Interviewer: The target is the META domain-containing protein from Rhodobacterales. What are the starting sequences?

Designer: Two chains, the second a 64-residue minibinder.

Target: MRLFPLVLIAALAGCVGGKGMSGYDANTVFRLIGLDSAPFTARATIQFAEDGRVTGQAPCNSYFAAQTAPYPAFNVENIGATRMACPDLAAETQFFTALQSMSRSEVLGDTLILRNDAGREMVFKAGD

Starting binder, the first baseline: EEEVSYEAFFEGAGEFNDFMEENPEAQAIFERIQYGDYSDRERQRAINRAFDEAFREFLRERRQ

Computed backbone of the complex, before any changes:
């Protein structure tokens, strides 16, 4: 009598809606939840437009940038931001500094992970 | 209505950033977005609209 174990294989095939020229779903807004293994509690988001624009909200300011490397590489340049002062400016500096240092991207379902060769890591979740 | 192109957006980004820092109307719009009661998706749409409008005004001023 042979017993076959039931192996439930969960396919984590994310349904990536219409990828643009950037390699990301242009309708998805990712919120930063972790930076270098620590929770990131200030508000930081990123969205990749079809034409290579990057926009979002940093802890104090709105920002834009150019995506210059296609998924699954990563590079953003020419970050411009509004210049509002707020209590979270230190977190905002951490966000921009980390973002500019990232060189690799991985999207797994609703999770975006950015990494670099120095071992830095940013973890985002798709938002509402 | 003038559309913001990818190449014009990035080629002018430094000068546009300076324009934004010196534009109190644009700053007021982004301040409302920063402190307003938005979902992440709603906030992102407001940000994109605000940048598009500000960039069109920037281009308009450069033509003057």
């Amino acid at each position: 009598m042979r017993l076959f174990p039931l192996v439930l294989i969960a396919a984590l095939a994310g349904c990536v809606g219409g990828k643009g020229m950037s390699g990301y779903d242009a309708n998805t807004v990712f919120r930063l939840i972790g930076l270098d293994s620590a929770p990131f509690t200030a508000r930081a988001t990123i969205q990749f437009a079809e034409d290579g624009r990057v926009t979002g909200q940093a802890p104090c300011n709105s920002y834009f940038a150019a995506q210059t490397a296609p998924y699954p590489a990563f590079n953003v340049e020419n970050i411009g931001a509004t210049r509002m002062a707020c209590p979270d400016l230190a977190a905002e500096t951490q966000f921009f500094t980390a973002l500019q240092s990232m060189s690799r991207s991985e999207v797994l379902g609703d999770t975006l992970i950015l990494r670099n060769d120095a071992g830095r890591e940013m973890v985002f979740k798709a938002g509402d | 209505e003038e559309e913001v192109s990818y190449e014009a957006f990035f080629e002018g980004a430094g000068e546009f950033n300076d324009f934004m820092e010196e534009n109190p109307e644009a700053q007021a719009i982004f301040e409302r977005i920063q402190y307003g009661d938005y979902s992440d998706r709603e906030r992102q749409r407001a940000i994109n609209r605000a940048f598009d409008e500000a960039f069109r005004e920037f281009l308009r001023e450069r033509r003057q």

Every structure and every effect on binding discussed here is computed; none of it comes from a laboratory measurement.

Interviewer: The first mutant carries Phe10Trp in helix 1 and Ser39Arg in a loop. Can it out-bind the baseline?

Designer: No, it is predicted to fall far short. In the baseline, Phe10 lies against the target's Gly52, Arg53, Ala65 and Ala66, while Ser39 has no steady contact. The mutant's modelled placement is too uncertain to read, so the contacts can't say which substitution hurts. The baseline stays.

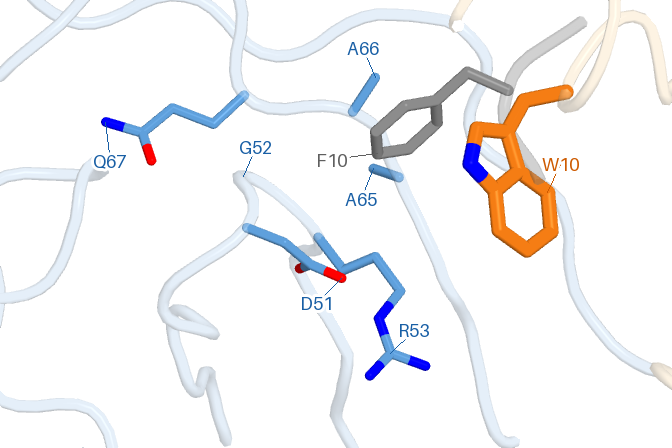
Phe10Trp with the old side chain in gray, the new one in orange and target residues, including Arg53, Ala65 and Ala66, in blue; the variant is laid onto the earlier design's pose. Each close-up shows one of several predicted models, with close polar atoms joined by dashes; a bond that most other predictions lack is treated as absent in the text.

Interviewer: Next, two helix 3 substitutions: Gln44Arg and Phe51Tyr. Good or bad for binding?

Designer: Bad, by a large predicted margin. Gln44 hydrogen-bonds to target Thr45, Gln47 and Thr55, and Phe51 sits against target Ser62, Tyr63 and Phe64. Arginine brings charge and bulk, and tyrosine adds a hydroxyl to a greasy ring, but no trustworthy pose shows which matters. The baseline is unchanged.

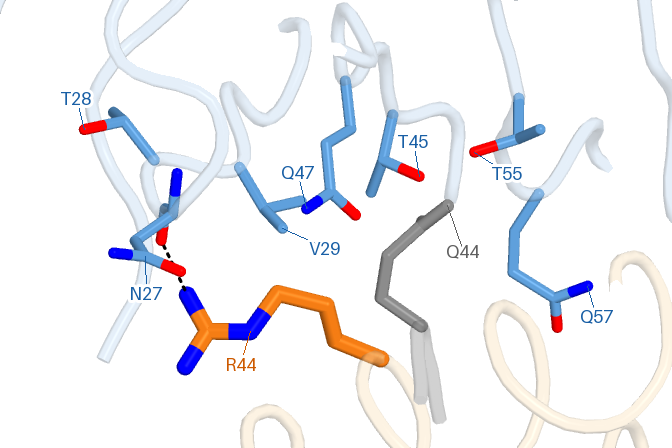
Gln44Arg near target Val29, Thr45, Gln47 and Thr55.

Interviewer: How does Ser39Ala, paired with Ile47Thr in helix 3, change affinity for the target?

Designer: It probably lowers it, and greatly. Ile47 rests on target Gln57 and Ser62; Ser39 still touches nothing steadily. Threonine is more polar than isoleucine, which may weaken that contact, but the mutant's pose is unreliable and the pair can't be separated. The baseline holds.

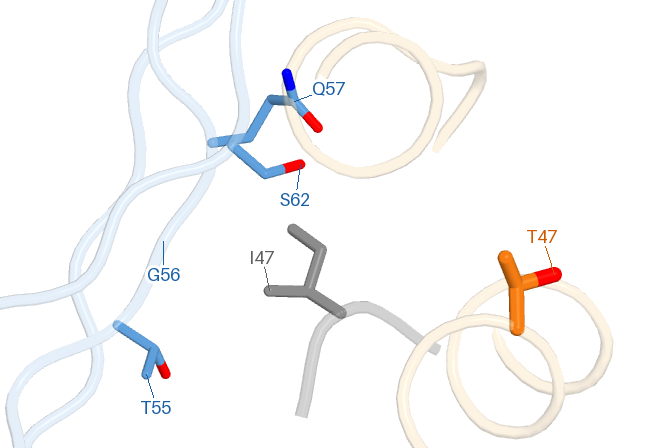
Ile47Thr near target Thr55, Gly56, Gln57 and Ser62, with the variant laid onto the earlier design's pose.

Interviewer: Does Phe10Pro, together with Asn48Asp in helix 3, disrupt the binder's association with the target?

Designer: Yes, the prediction is plainly worse. Pro10 loses all of Phe10's contacts, and neighboring Phe9 leaves target Arg53. Asp48 keeps a hydrogen bond to target Thr55 but loses the one to Gln47. Proline fits poorly inside a helix, a likely contributor, though Asn48Asp may share the blame. The baseline remains.

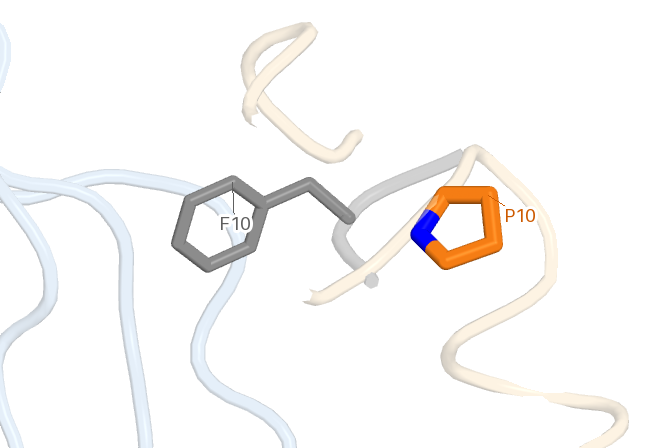
Phe10Pro, with the old binder laid onto the new pose and no target residue close enough to be drawn.

Interviewer: Can a mutant with Met20Ile in helix 1 and Gln34Arg in helix 2 out-bind the baseline?

Designer: Yes, it is predicted to be better. Residue 20 only grazes target Thr82 either way. Arg34 gives up Gln34's side-chain hydrogen bond to target Gln57 but packs there instead, and keeps its bond to the Pro59 backbone, despite lying near the like-charged target Arg43. Elsewhere, Tyr6 gains Arg53 and Phe10 gains Phe64. The contacts don't fully explain the gain or divide the credit. Both substitutions carry forward as the new baseline.

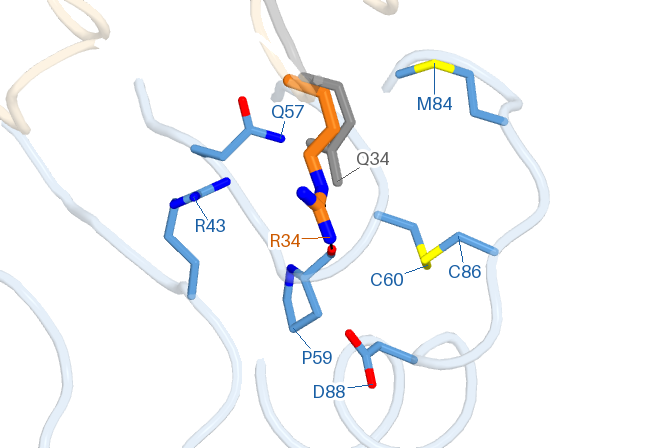
Gln34Arg near target Arg43, Gln57, Pro59 and Met84.

Interviewer: On that baseline, Asn17Lys in helix 1 and Gln44His in helix 3: good or bad for binding?

Designer: Bad, and far worse in the prediction. Lys17 still touches target Gly80 but loses Asn17's hydrogen bond to the Ala81 backbone. His44 keeps its bond to Gln47 but loses those to Thr55. Fewer polar contacts may explain part of the drop; which substitution costs more is unclear. Neither is kept.

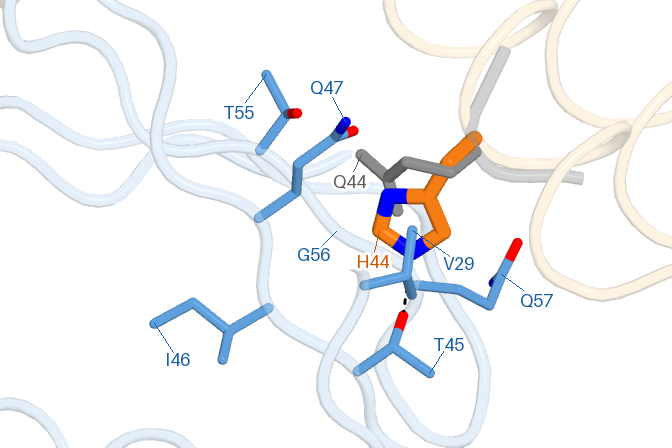
Gln44His near target Val29, Thr45, Gln47 and Thr55.

Interviewer: How does Glu31Ile in helix 2, combined with Asp52Ile in helix 3, change affinity?

Designer: It probably lowers it, by a wide margin. Ile31 still packs on target Met84, as Glu31 does. Asp52, however, forms a salt bridge with target Arg53, and Ile52 hardly reaches that residue. Losing this charge pair is a plausible cause, though the two substitutions aren't tested apart. The baseline stands.

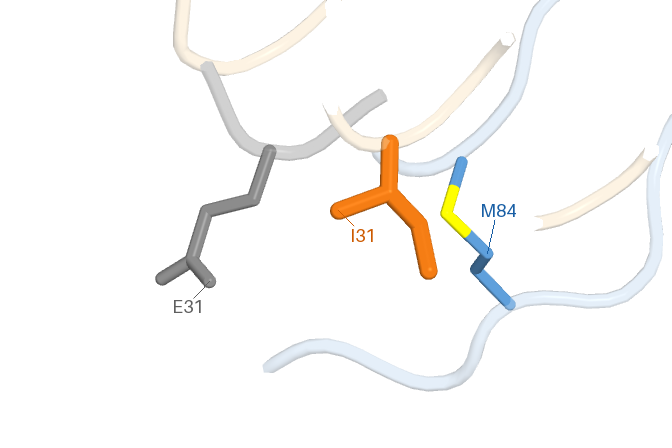
Glu31Ile near target Met84.

Interviewer: Does a helix 2 pair, Gln27Trp and Glu31Leu, disrupt association with the target?

Designer: Yes, severely, according to the prediction. Gln27's side chain hydrogen-bonds to the backbone of target Arg83, and Glu31 packs on Met84. Tryptophan is much larger than glutamine and may not fit, but without a dependable pose that is only a guess. The baseline is kept.

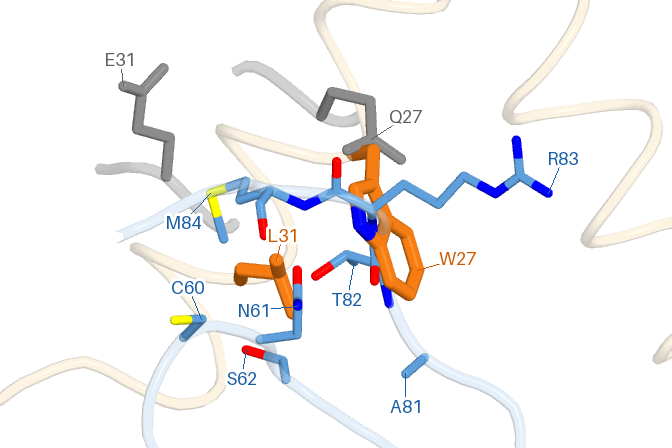
Gln27Trp and Glu31Leu near target Thr82, Arg83 and Met84, with the variant laid onto the earlier design's pose.

Interviewer: Can the Phe10Leu, Arg34Pro mutant out-bind the baseline?

Designer: No, it is predicted to fall far short. Phe10 now spans target Arg53, Phe64, Ala65, Ala66 and Asn78; Leu10 only brushes the last two. Pro34 loses every steady contact Arg34 makes. Phe9 picks up Ala65 and Ala66, evidently without making up the difference. Proline within helix 2 is a likely problem, but Leu10 also gives up contact. The baseline remains.

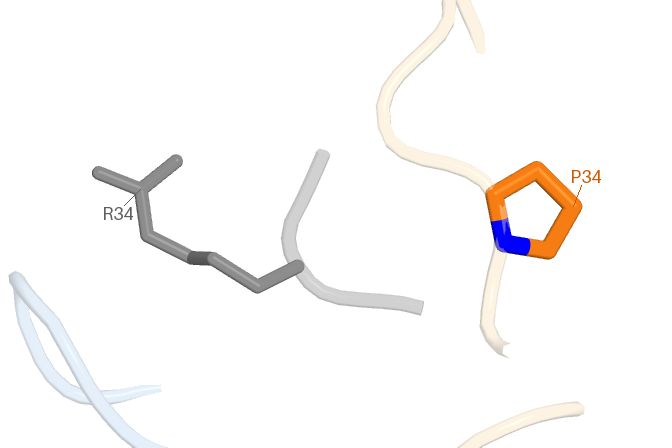
Arg34Pro, with the old binder laid onto the new pose and no target residue close enough to be drawn.

Interviewer: Phe10Trp returns, this time with Gln44Leu. Good or bad for binding?

Designer: Neither; the prediction is about level. Trp10 keeps most of Phe10's contacts but leaves Arg53. Leu44 gives up the hydrogen bonds to Gln47 and Thr55, yet packs on Val29, Gln47, Thr55 and Gly56. Greasy contact may stand in for polar contact here. With no gain, the baseline is retained.

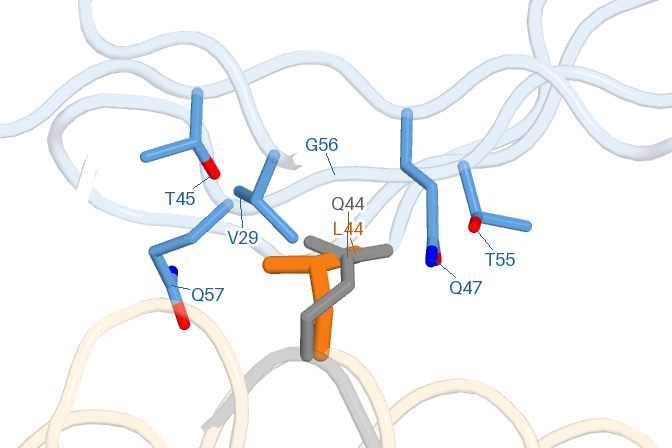
Gln44Leu near target Val29, Gln47, Thr55 and Gly56.

Interviewer: How does Phe10Met with Asn17Lys, both in helix 1, change affinity?

Designer: It probably leaves it about the same. Met10 keeps only Ala66 of Phe10's packing partners, and Lys17 keeps Gly80 but not the Ala81 backbone bond. Meanwhile, Phe9 gains Ala65 and Ala66, and Ala13 gains Asn78, which may compensate. The tie also suggests that Lys17 is tolerable in some settings. The baseline doesn't change.

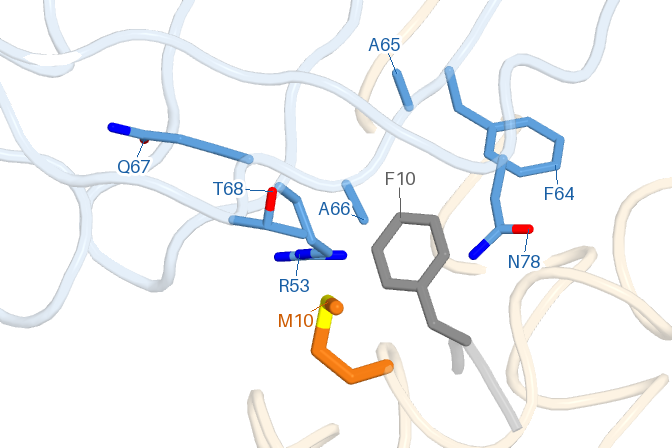
Phe10Met near target Arg53, Phe64, Ala65, Ala66 and Asn78.

Interviewer: Does Ser39Ala, now joined by Arg43Tyr in helix 3, disrupt association?

Designer: Yes, the predicted loss is large. The binder's Arg43 packs on target Gln57 and on the target's own Arg43, despite their like charges. Ser39 just grazes Asp128. Tyrosine removes the positive charge, which ought to ease that repulsion, so charge alone doesn't explain the result, and the pose is too uncertain to help. The baseline stays.

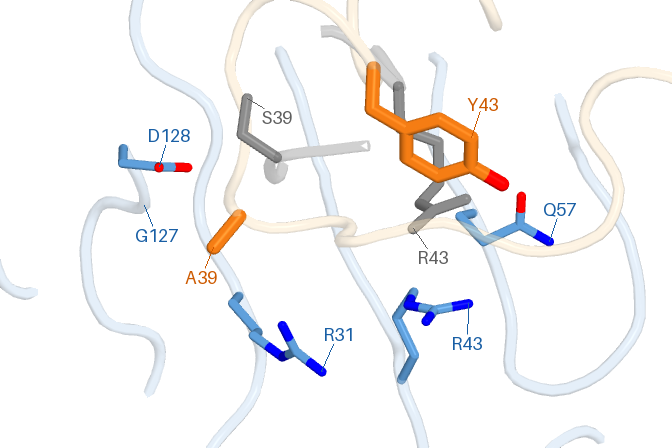
Arg43Tyr and Ser39Ala near target Arg43, Gln57 and Asp128, with the variant laid onto the earlier design's pose.

Interviewer: Can a mutant with Arg34Met and Phe51Val out-bind the baseline?

Designer: No, it is predicted to be far weaker. Met34 can't offer the side-chain hydrogen bond that Arg34 makes to the Pro59 backbone, and Val51 is smaller than the ring that covers Ser62, Tyr63 and Phe64. Either loss could matter, but the model gives no firm pose to judge by. The baseline is unchanged.

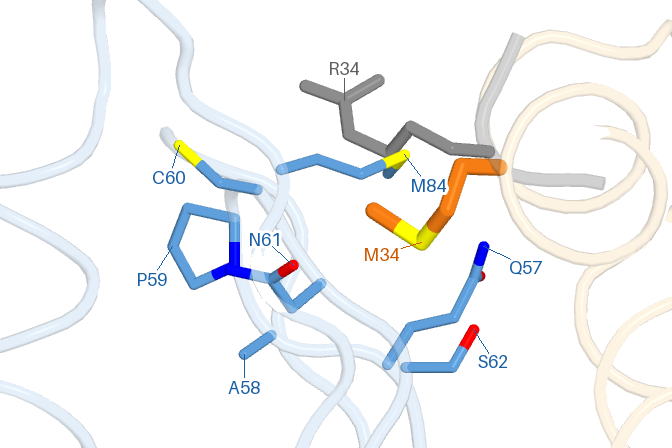
Arg34Met near target Gln57, Pro59, Cys60 and Met84.

Interviewer: Phe10Pro again, with Gln44Tyr: good or bad for binding?

Designer: Bad, with a large predicted drop. Phe10's broad packing and Gln44's hydrogen bonds are both at stake. Proline's poor fit in a helix is again a reasonable suspect, but the uncertain pose leaves Tyr44's share unknown. The baseline holds.

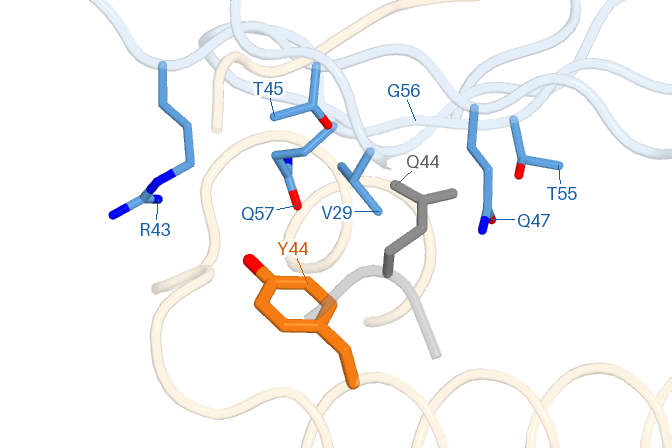
Gln44Tyr near target Val29, Gln47, Thr55 and Gln57, with the variant laid onto the earlier design's pose.

Interviewer: How does Asn17Lys with Arg34His change affinity for the target?

Designer: It probably leaves it roughly unchanged. His34 trades the bond to the Pro59 backbone for one to Gln57, and packs on Gln57, Cys60 and Met84. Lys17 touches Phe64 and Gly80 and bonds to the Ile79 backbone. Histidine is also polar, so it may replace much of what arginine does. A tie means the baseline remains.

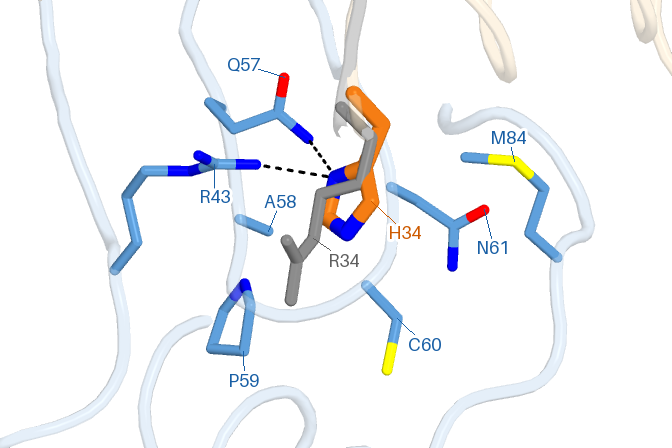
Arg34His near target Arg43, Gln57, Pro59, Cys60 and Met84.

Interviewer: Does the helix 1 pair Phe9Trp and Glu21Tyr disrupt association?

Designer: No, association is predicted to be strongly promoted. Phe9 packs only on target Phe64. Trp9 covers Arg53, Thr55 and Phe64, and its side chain hydrogen-bonds to the Ala65 backbone. Tyr21 still packs on Arg83 but loses Glu21's salt bridge. The larger aromatic surface at position 9 probably helps, though Tyr21 may contribute too. Both carry forward as the new baseline.

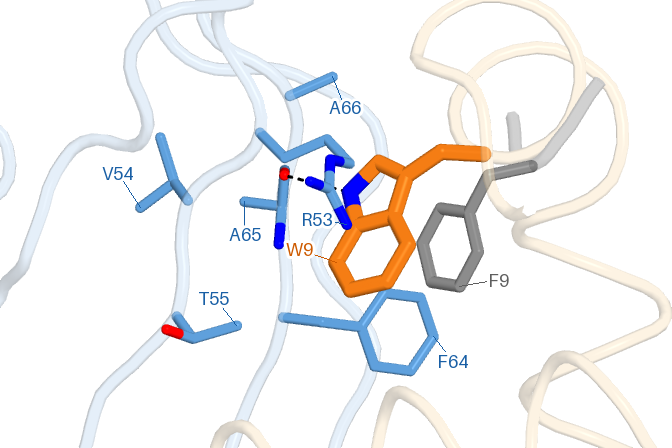
Phe9Trp near target Arg53, Thr55, Phe64 and Ala65.

Interviewer: Can Asp18Ser in helix 1 plus Phe30Ile in helix 2 out-bind this baseline?

Designer: No, the mutant is predicted to be far worse. Residue 18 has no steady contact before or after, and Ile30 still packs on Ser62 and Thr82, as Phe30 does. The visible losses are elsewhere: Val4 and Tyr6 leave Arg53, and Tyr6 leaves Ala66. Local contacts don't explain such a large drop. The baseline stays.

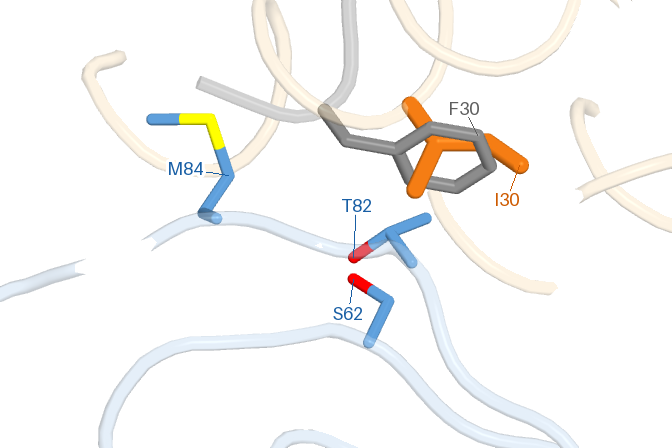
Phe30Ile near target Ser62, Thr82 and Met84.

Interviewer: Phe30Lys with Glu31Met, both in helix 2: good or bad for binding?

Designer: Bad, again by a large predicted margin. Lys30 abandons Ser62 and Thr82 and merely grazes Pro87, while Met31 loses Met84. Replacing a greasy ring with a charged chain is a likely cause, but Glu31Met isn't isolated. The baseline is kept.

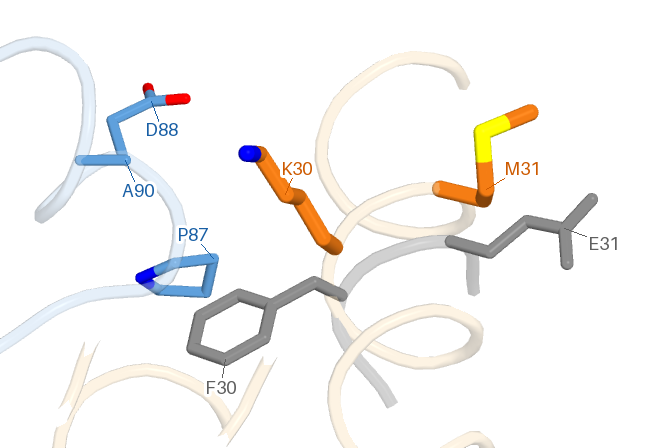
Phe30Lys and Glu31Met near target Pro87, Asp88 and Ala90, with the old binder laid onto the new pose.

Interviewer: Which design is the overall best?

Designer: The one with Phe9Trp, Met20Ile, Glu21Tyr and Gln34Arg, predicted to be far better than the start.

Final binder: EEEVSYEAWFEGAGEFNDFIYENPEAQAIFERIRYGDYSDRERQRAINRAFDEAFREFLRERRQ

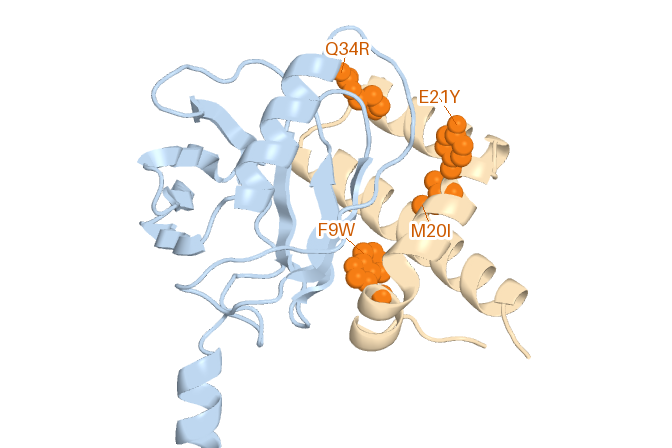
The whole final complex, with the target pale blue, the binder pale orange and the side chains that differ from the start as orange spheres.

Interviewer: So what does this target want from a binder?

Designer: The predictions favor a greasy, largely aromatic face on helix 1. Tyr6, Trp9, Phe10 and Phe16 meet target Arg53 and the Phe64 to Ala66 stretch. Position 9 favors tryptophan. Position 10 accepts phenylalanine, and tryptophan or methionine in some pairings; proline loses both times.

On helix 2, the predictions favor phenylalanine at 30 and a polar, hydrogen-bonding side chain at 34, where arginine and histidine do well, while proline and methionine appear only in losing pairs. Changes to Glu31 also appear only in losing pairs.

On helix 3, Gln44 bonds to Gln47 and Thr55, and leucine can substitute in one pairing; arginine, histidine and tyrosine all appear in losing pairs. Ile47 and Phe51 supply greasy contact, and Asp52 pairs with Arg53. Asp40 likewise pairs with target Arg31, though no mutant tests it.

So avoid proline inside the helices, charge in place of Phe30, and the loss of Asp52's negative charge. Since every mutant changes two residues, these remain leanings rather than proven rules for single positions.